# Tuning a helical minibinder against a bacterial STAS domain

The surface this binder covers on its target, a bacterial STAS domain-containing protein, is mostly helical, with neighboring loops and a mix of hydrophobic and polar side chains. The binder has 67 residues and meets it with three helices.

Target sequence: MVSITCEEHDGVIVMSVDGEFFLDSIDYAEEMWKKQVAKRPKVIGINCKNIKFVDSSAIGILVKFLHSAMRAHIEMIIYDLSGTILNVFKTAKLGNFFNIMNGKQFEKIYLQQGRRGPHKK

Starting binder: QRELFRIFARAFPGEFRRYRENNAEFLRKRRRFFESVDREVKDANPELVEPLREIFEADEEFLAAAA

Predicted starting complex, target first:
Amino acid sequence: MVSITCEEHDGVIVMSVDGEFFLDSIDYAEEMWKKQVAKRPKVIGINCKNIKFVDSSAIGILVKFLHSAMRAHIEMIIYDLSGTILNVFKTAKLGNFFNIMNGKQFEKIYLQQGRRGPHKK
Amino acid sequence: QRELFRIFARAFPGEFRRYRENNAEFLRKRRRFFESVDREVKDANPELVEPLREIFEADEEFLAAAA
Repeated sequence: MVSITCEEHDGVIVMSVDGEFFLDSIDYAEEMWKKQVAKRPKVIGINCKNIKFVDSSAIGILVKFLHSAMRAHIEMIIYDLSGTILNVFKTAKLGNFFNIMNGKQFEKIYLQQGRRGPHKK
Repeated sequence: QRELFRIFARAFPGEFRRYRENNAEFLRKRRRFFESVDREVKDANPELVEPLREIFEADEEFLAAAA
């Protein structure tokens, strides 16, 4: 069971995923993803800090999101994967297909304050 | 291969076993979902086919061992 919240930051959307990301959550996750894509952001960041567990279905839906983002010309970032889940990505050789970083790096690159928000208009 | 199975066993502490045992429809939905991912990946990103199948097979092997 997961809880998903989405926040907008001047063309950057953060999808925060909280809980256990299993097969029974993929329809909900896909529904939420599609709603964000419809807003035509430049970037969607998936915040994985509070993901407790995944199954292979969760990895499968993330691949569908990657291809969806590519088709829509959206940059998809995955950040704050736990060491265990990150190890799955690395061992399965999936890491090279996703843009994975820690949350401080994501904030610095995509959410850094200063003049970003006000001047985008 | 065997390393991936071991890593999945650590990532799935046993709750996936409970899903399998309590919901046969869950397993049918899981299979349909993997088929849809496999079709999309073959078209969009053939390099992902083998890594994803290995993940799905390791996960399924872990589930079967739990039954």

All structures and binding effects here are computed, not measured. Each candidate mutates the template, meaning the best binder so far, and is compared with it.

## 1. Positions 4 and 37

With L to M at position 4 and V to Q at position 37, the binder is predicted to grip the target far worse. In the template, L4 touches target T91 and A92, while V37 sits against target G60 and K64. The candidate cannot be placed reliably. A polar glutamine may fit valine's spot poorly, but neither mutation is isolated, and neither is kept.

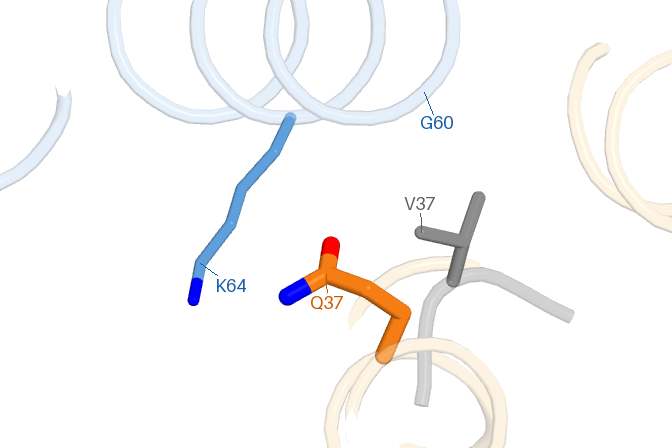
V to Q at position 37 near target G60 and K64, with the old side chain gray, the new one orange and target residues blue. Dashes in these pictures mark polar contacts in a single prediction; the text counts only contacts that most of the models share.

## 2. Positions 8 and 45

F to L at position 8 plus N to L at position 45 is expected to leave binding as is. Binder L8 contacts target V88, which F8 only grazes. Loop residue 45 keeps target H67 and trades F97 for L66 and M70, apparently an even exchange. The template stays.

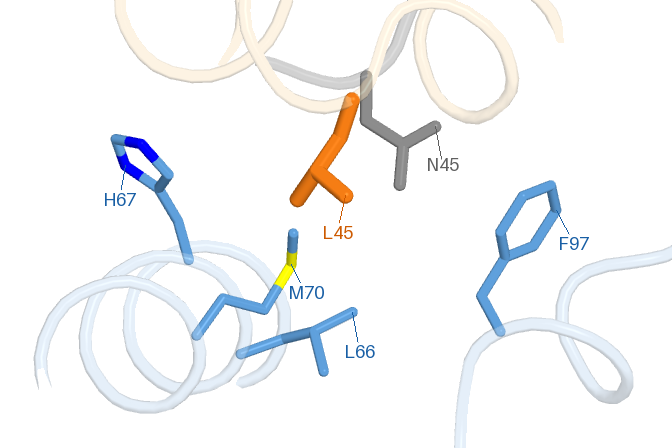
N to L at position 45, with target L66, H67, M70 and F97.

## 3. Positions 36 and 51

If you change S to E at position 36 and P to N at position 51, predicted binding improves. On helix 2, residue 36 turns a hydrogen bond with target K64 into a salt bridge, despite the nearby negative charge of target E30. On helix 3, P51 rests on target L94, whereas N51 hydrogen-bonds to the backbone of target K93. Either polar contact could help, and both mutations enter the template.

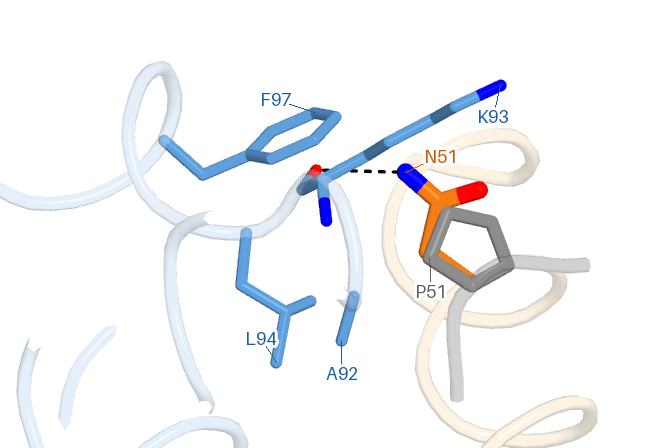
P to N at position 51, with target A92, K93, L94 and F97.

## 4. Positions 44 and 52

When you put A to K at position 44 and L to A at position 52 into the binder, computed affinity falls. Binder K44 leans more firmly on target H67, but alanine gives up most of L52's packing against target I59, G60 and V63. That lost bulk is the likelier cause. Both mutations are dropped.

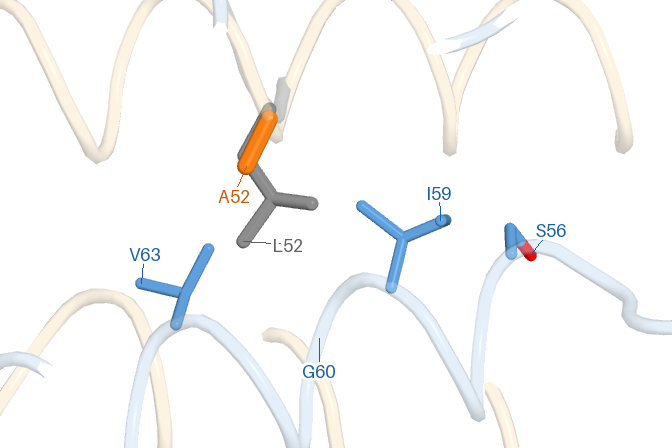
L to A at position 52, with target S56, I59, G60 and V63.

## 5. Position 40

The candidate with E to R at position 40 is predicted to bind less tightly than the template. The backbone hydrogen bond with target H67 survives, but a salt bridge to target K64 becomes a meeting of positive charges. With no new contacts to compensate, this plausibly explains the loss. E40 stays.

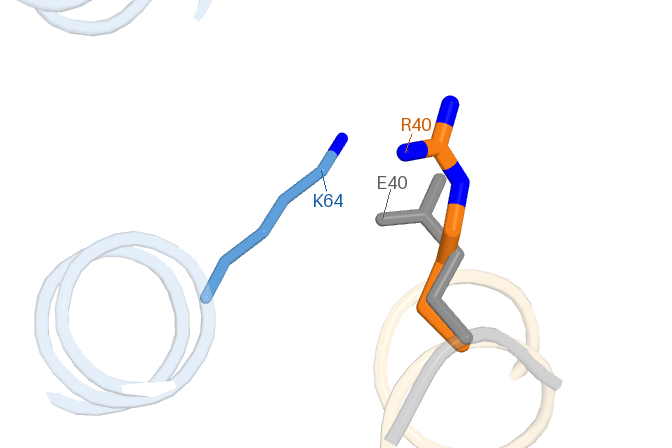
E to R at position 40, beside target K64.

## 6. Positions 30 and 45

Mutating R to L at position 30 and N to E at position 45 spares predicted affinity. Residue 30 swaps a hydrogen bond to target S56 for packing against S57, and residue 45 moves from target F97 to M70. Neither original contact looks essential, but the template is unchanged.

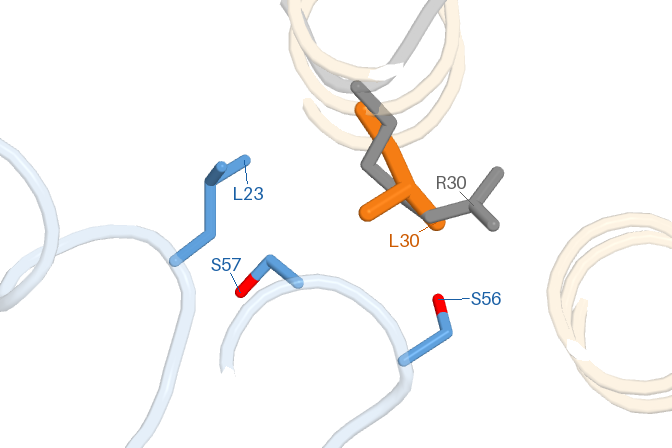
R to L at position 30, with target L23, S56 and S57.

## 7. Positions 40 and 52

With E to K at position 40 and L to M at position 52, the modelled grip is about the same. Binder K40 loses the salt bridge but packs against target K64, while M52 keeps only target V63 of leucine's partners. New packing elsewhere, on target L23, T84 and V88, may offset the charge reversal. Neither mutation is kept.

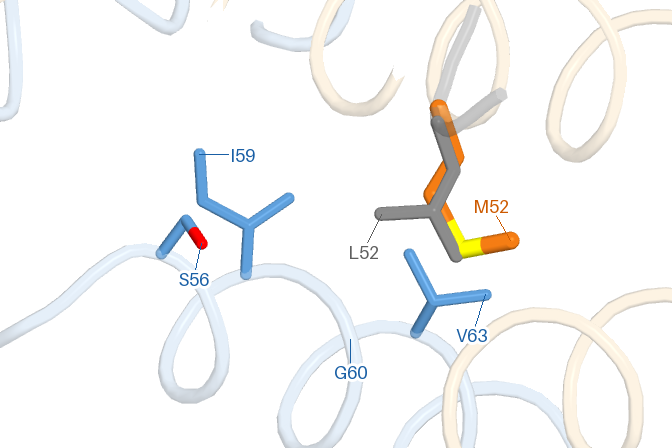
L to M at position 52, with target S56, I59, G60 and V63.

## 8. Position 47

E to L at position 47 is expected to leave binding unchanged. Both side chains lie against target F97, suggesting that this helix 3 contact depends little on charge. The template keeps E47.

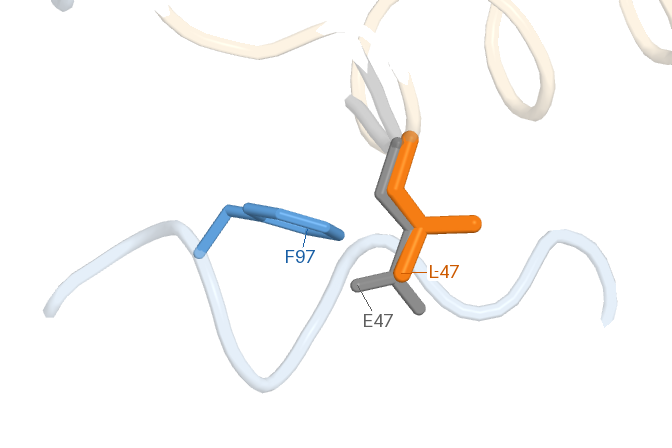
E to L at position 47, beside target F97.

## 9. Positions 48 and 55

If you change L to V at position 48 and I to E at position 55, predicted binding is essentially untouched. Binder V48 retains target V63 and F97, while E55 keeps target A92 but loses S56, I59 and L94. The binder shifts and helix 1 rearranges its contacts, which may absorb the change. The template stands.

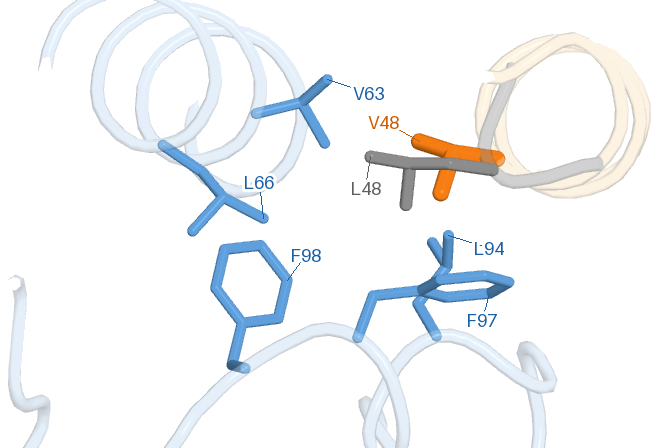
L to V at position 48, with target V63, L66, L94, F97 and F98.

## 10. Positions 26 and 64

When you introduce F to Y at position 26 and A to L at position 64, computed affinity rises. The ring at 26 still covers target L23, and the added hydroxyl allows a hydrogen bond to target D55. Binder residue 64 has no lasting target contact in either form. Tyrosine is the more visible explanation, though it is not tested alone. Both carry forward.

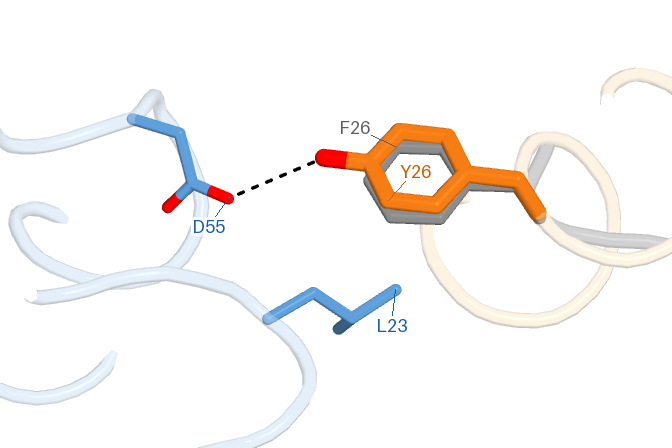
F to Y at position 26, with target L23 and D55.

## 11. Positions 10 and 37

The candidate with R to Q at position 10 and V to Q at position 37 is predicted to bind far less tightly than the template. Beforehand, R10 only brushes target T84, while V37 nestles against target V63 and K64. Afterward, no dependable complex emerges. Q37 now features in two large losses with different partners, making it the main suspect. Both mutations are discarded.

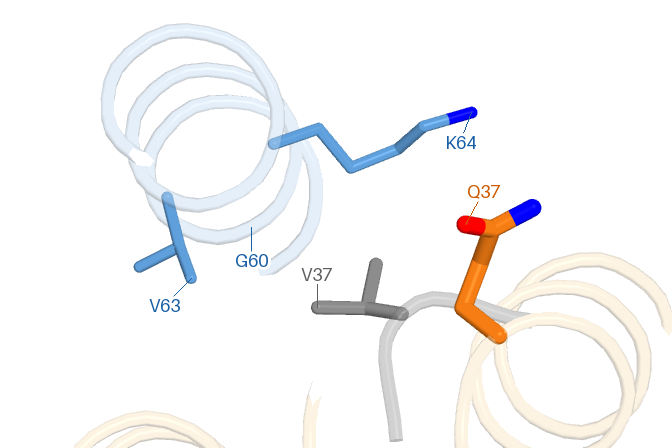
V to Q at position 37, overlaid on the template's pose, with target G60, V63 and K64.

## 12. Positions 52 and 55

Mutating L to I at position 52 and I to T at position 55 compromises predicted affinity. Residue 52 keeps target V63 and gains L94, but leaves I59 and G60. The smaller, polar T55 holds target S56 and loses I59, A92 and L94. Withdrawing both side chains from target I59 may be what costs. The template is retained.

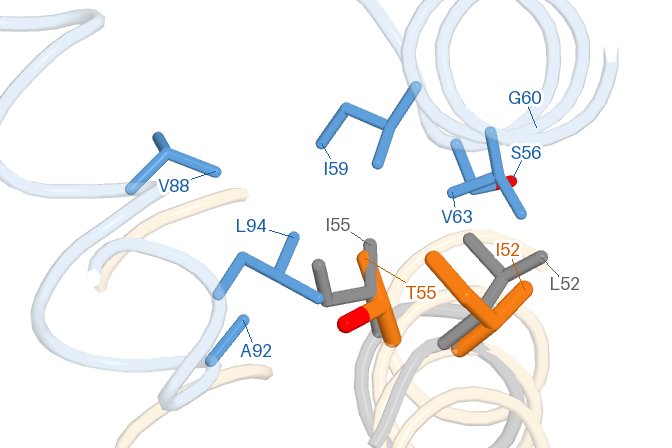
L to I at position 52 and I to T at position 55, with target S56, I59, G60, V63, V88, A92 and L94.

## 13. Position 36

With E to F at position 36, the binder is predicted to grip far worse. Phenylalanine cannot replace the salt bridge to target K64, and the candidate's placement is too uncertain to read contacts. Serine and glutamate both bond to that lysine, so the site seems to favor a polar partner over a bulky ring. E36 stays.

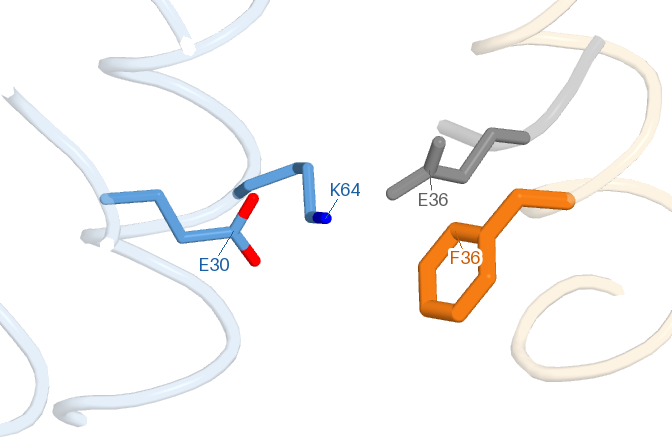
E to F at position 36, overlaid on the template's pose, with target E30 and K64.

## 14. Position 13

P to K at position 13 is expected to improve binding. Both residues touch target F53, so that contact does not explain the gain. Removing proline may let helix 1 settle differently, since binder F8, R10 and F12 gain contacts with target V88, T84 and S56, respectively. K13 joins the template.

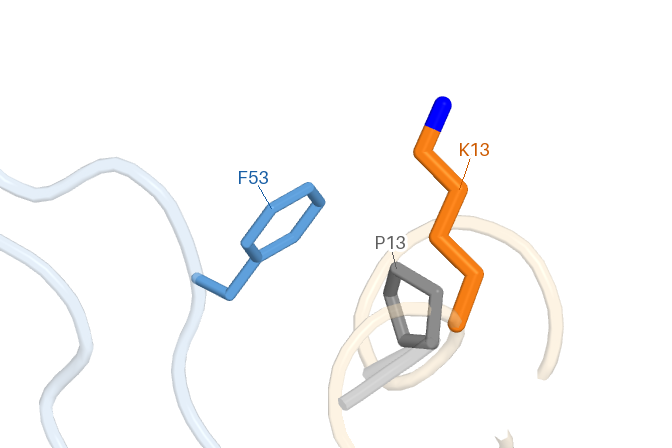
P to K at position 13, beside target F53.

## 15. Positions 8 and 55

If you change F to L at position 8 and I to V at position 55, predicted binding holds. Residue 8 keeps target V88 but loses T91, and residue 55 retreats from its hydrophobic partners to target S56 alone. Binder Y19 gains contacts with target F22 and D24, perhaps compensating. Neither mutation is adopted.

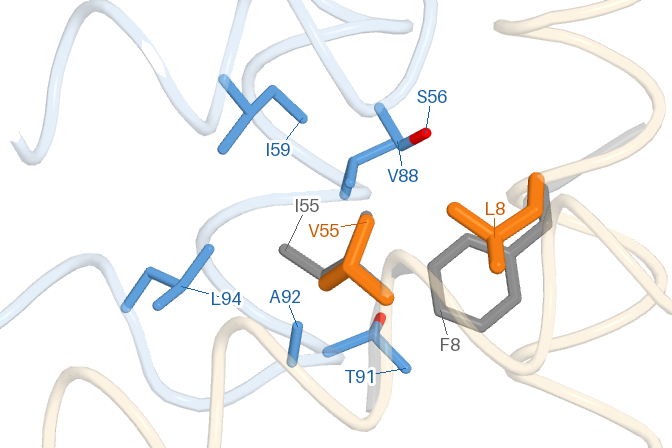
F to L at position 8 and I to V at position 55, with target S56, I59, V88, T91, A92 and L94.

## 16. Positions 4 and 59

When you put in L to A at position 4 and D to V at position 59, computed affinity rises. Residue 4 nearly lets go of target T91. Binder V59 packs against target S56 without aspartate's hydrogen bonds, and binder E15 now bonds to that serine's side chain and backbone. This handover may be the benefit, though the mutations are not separated. Both are kept.

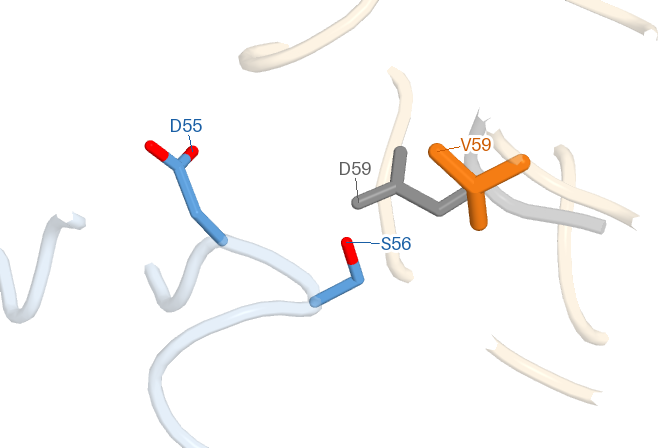
D to V at position 59, with target D55 and S56.

## 17. Positions 4 and 29

The candidate with A to L at position 4 and K to R at position 29 is predicted to bind about as well as the template. Residue 4 skims target T91 either way. Binder R29 packs against target L23, which K29 hardly reaches, and forms a salt bridge with target D24. These added contacts bring no clear gain, so the template stays.

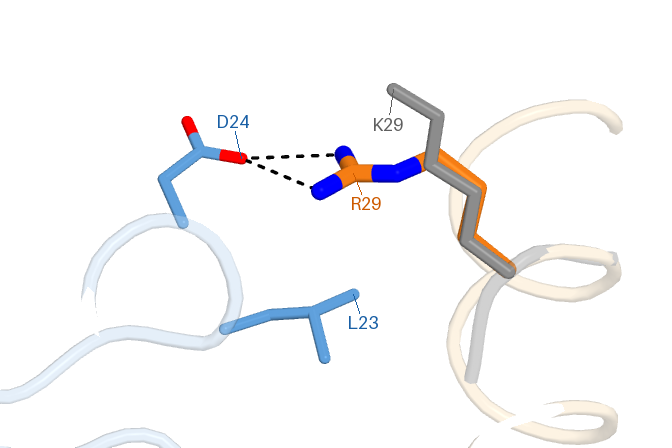
K to R at position 29, with target L23 and D24.

## What this target wants

The best design is candidate 16, predicted to bind far better than the start. It carries A4, K13, Y26, E36, N51, V59 and L64.

Final binder: QREAFRIFARAFKGEFRRYRENNAEYLRKRRRFFEEVDREVKDANPELVENLREIFEAVEEFLLAAA

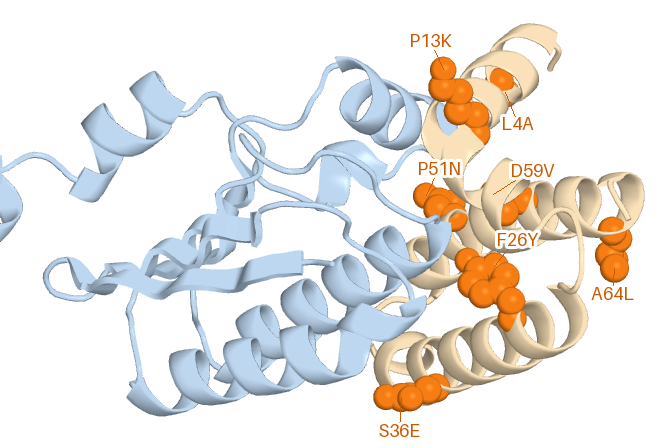
The final complex, with the target pale blue, the binder pale orange and side chains that differ from the start as orange spheres.

The predictions favor a hydrophobic center, with binder F33, V37, V41, L48, L52 and F56 covering the target helix from S56 to H67. Binder I7, F8 and F12 extend that packing around target V88, and Y26 covers target L23. Several of these are never mutated, so their roles rest on modelled contacts.

Around the center, the favored design sets acidic E36 and E40 beside target K64 and the N51 amide by the backbone of target K93. Binder E15 and R30 hydrogen-bond to target S56, with nonpolar V59 alongside. Lysine is preferred to proline at binder position 13, while positions 30, 45 and 47 look tolerant.

In the binder, the predictions argue against phenylalanine at 36, arginine at 40 and, from paired mutations only, glutamine at 37 and alanine or isoleucine at 52.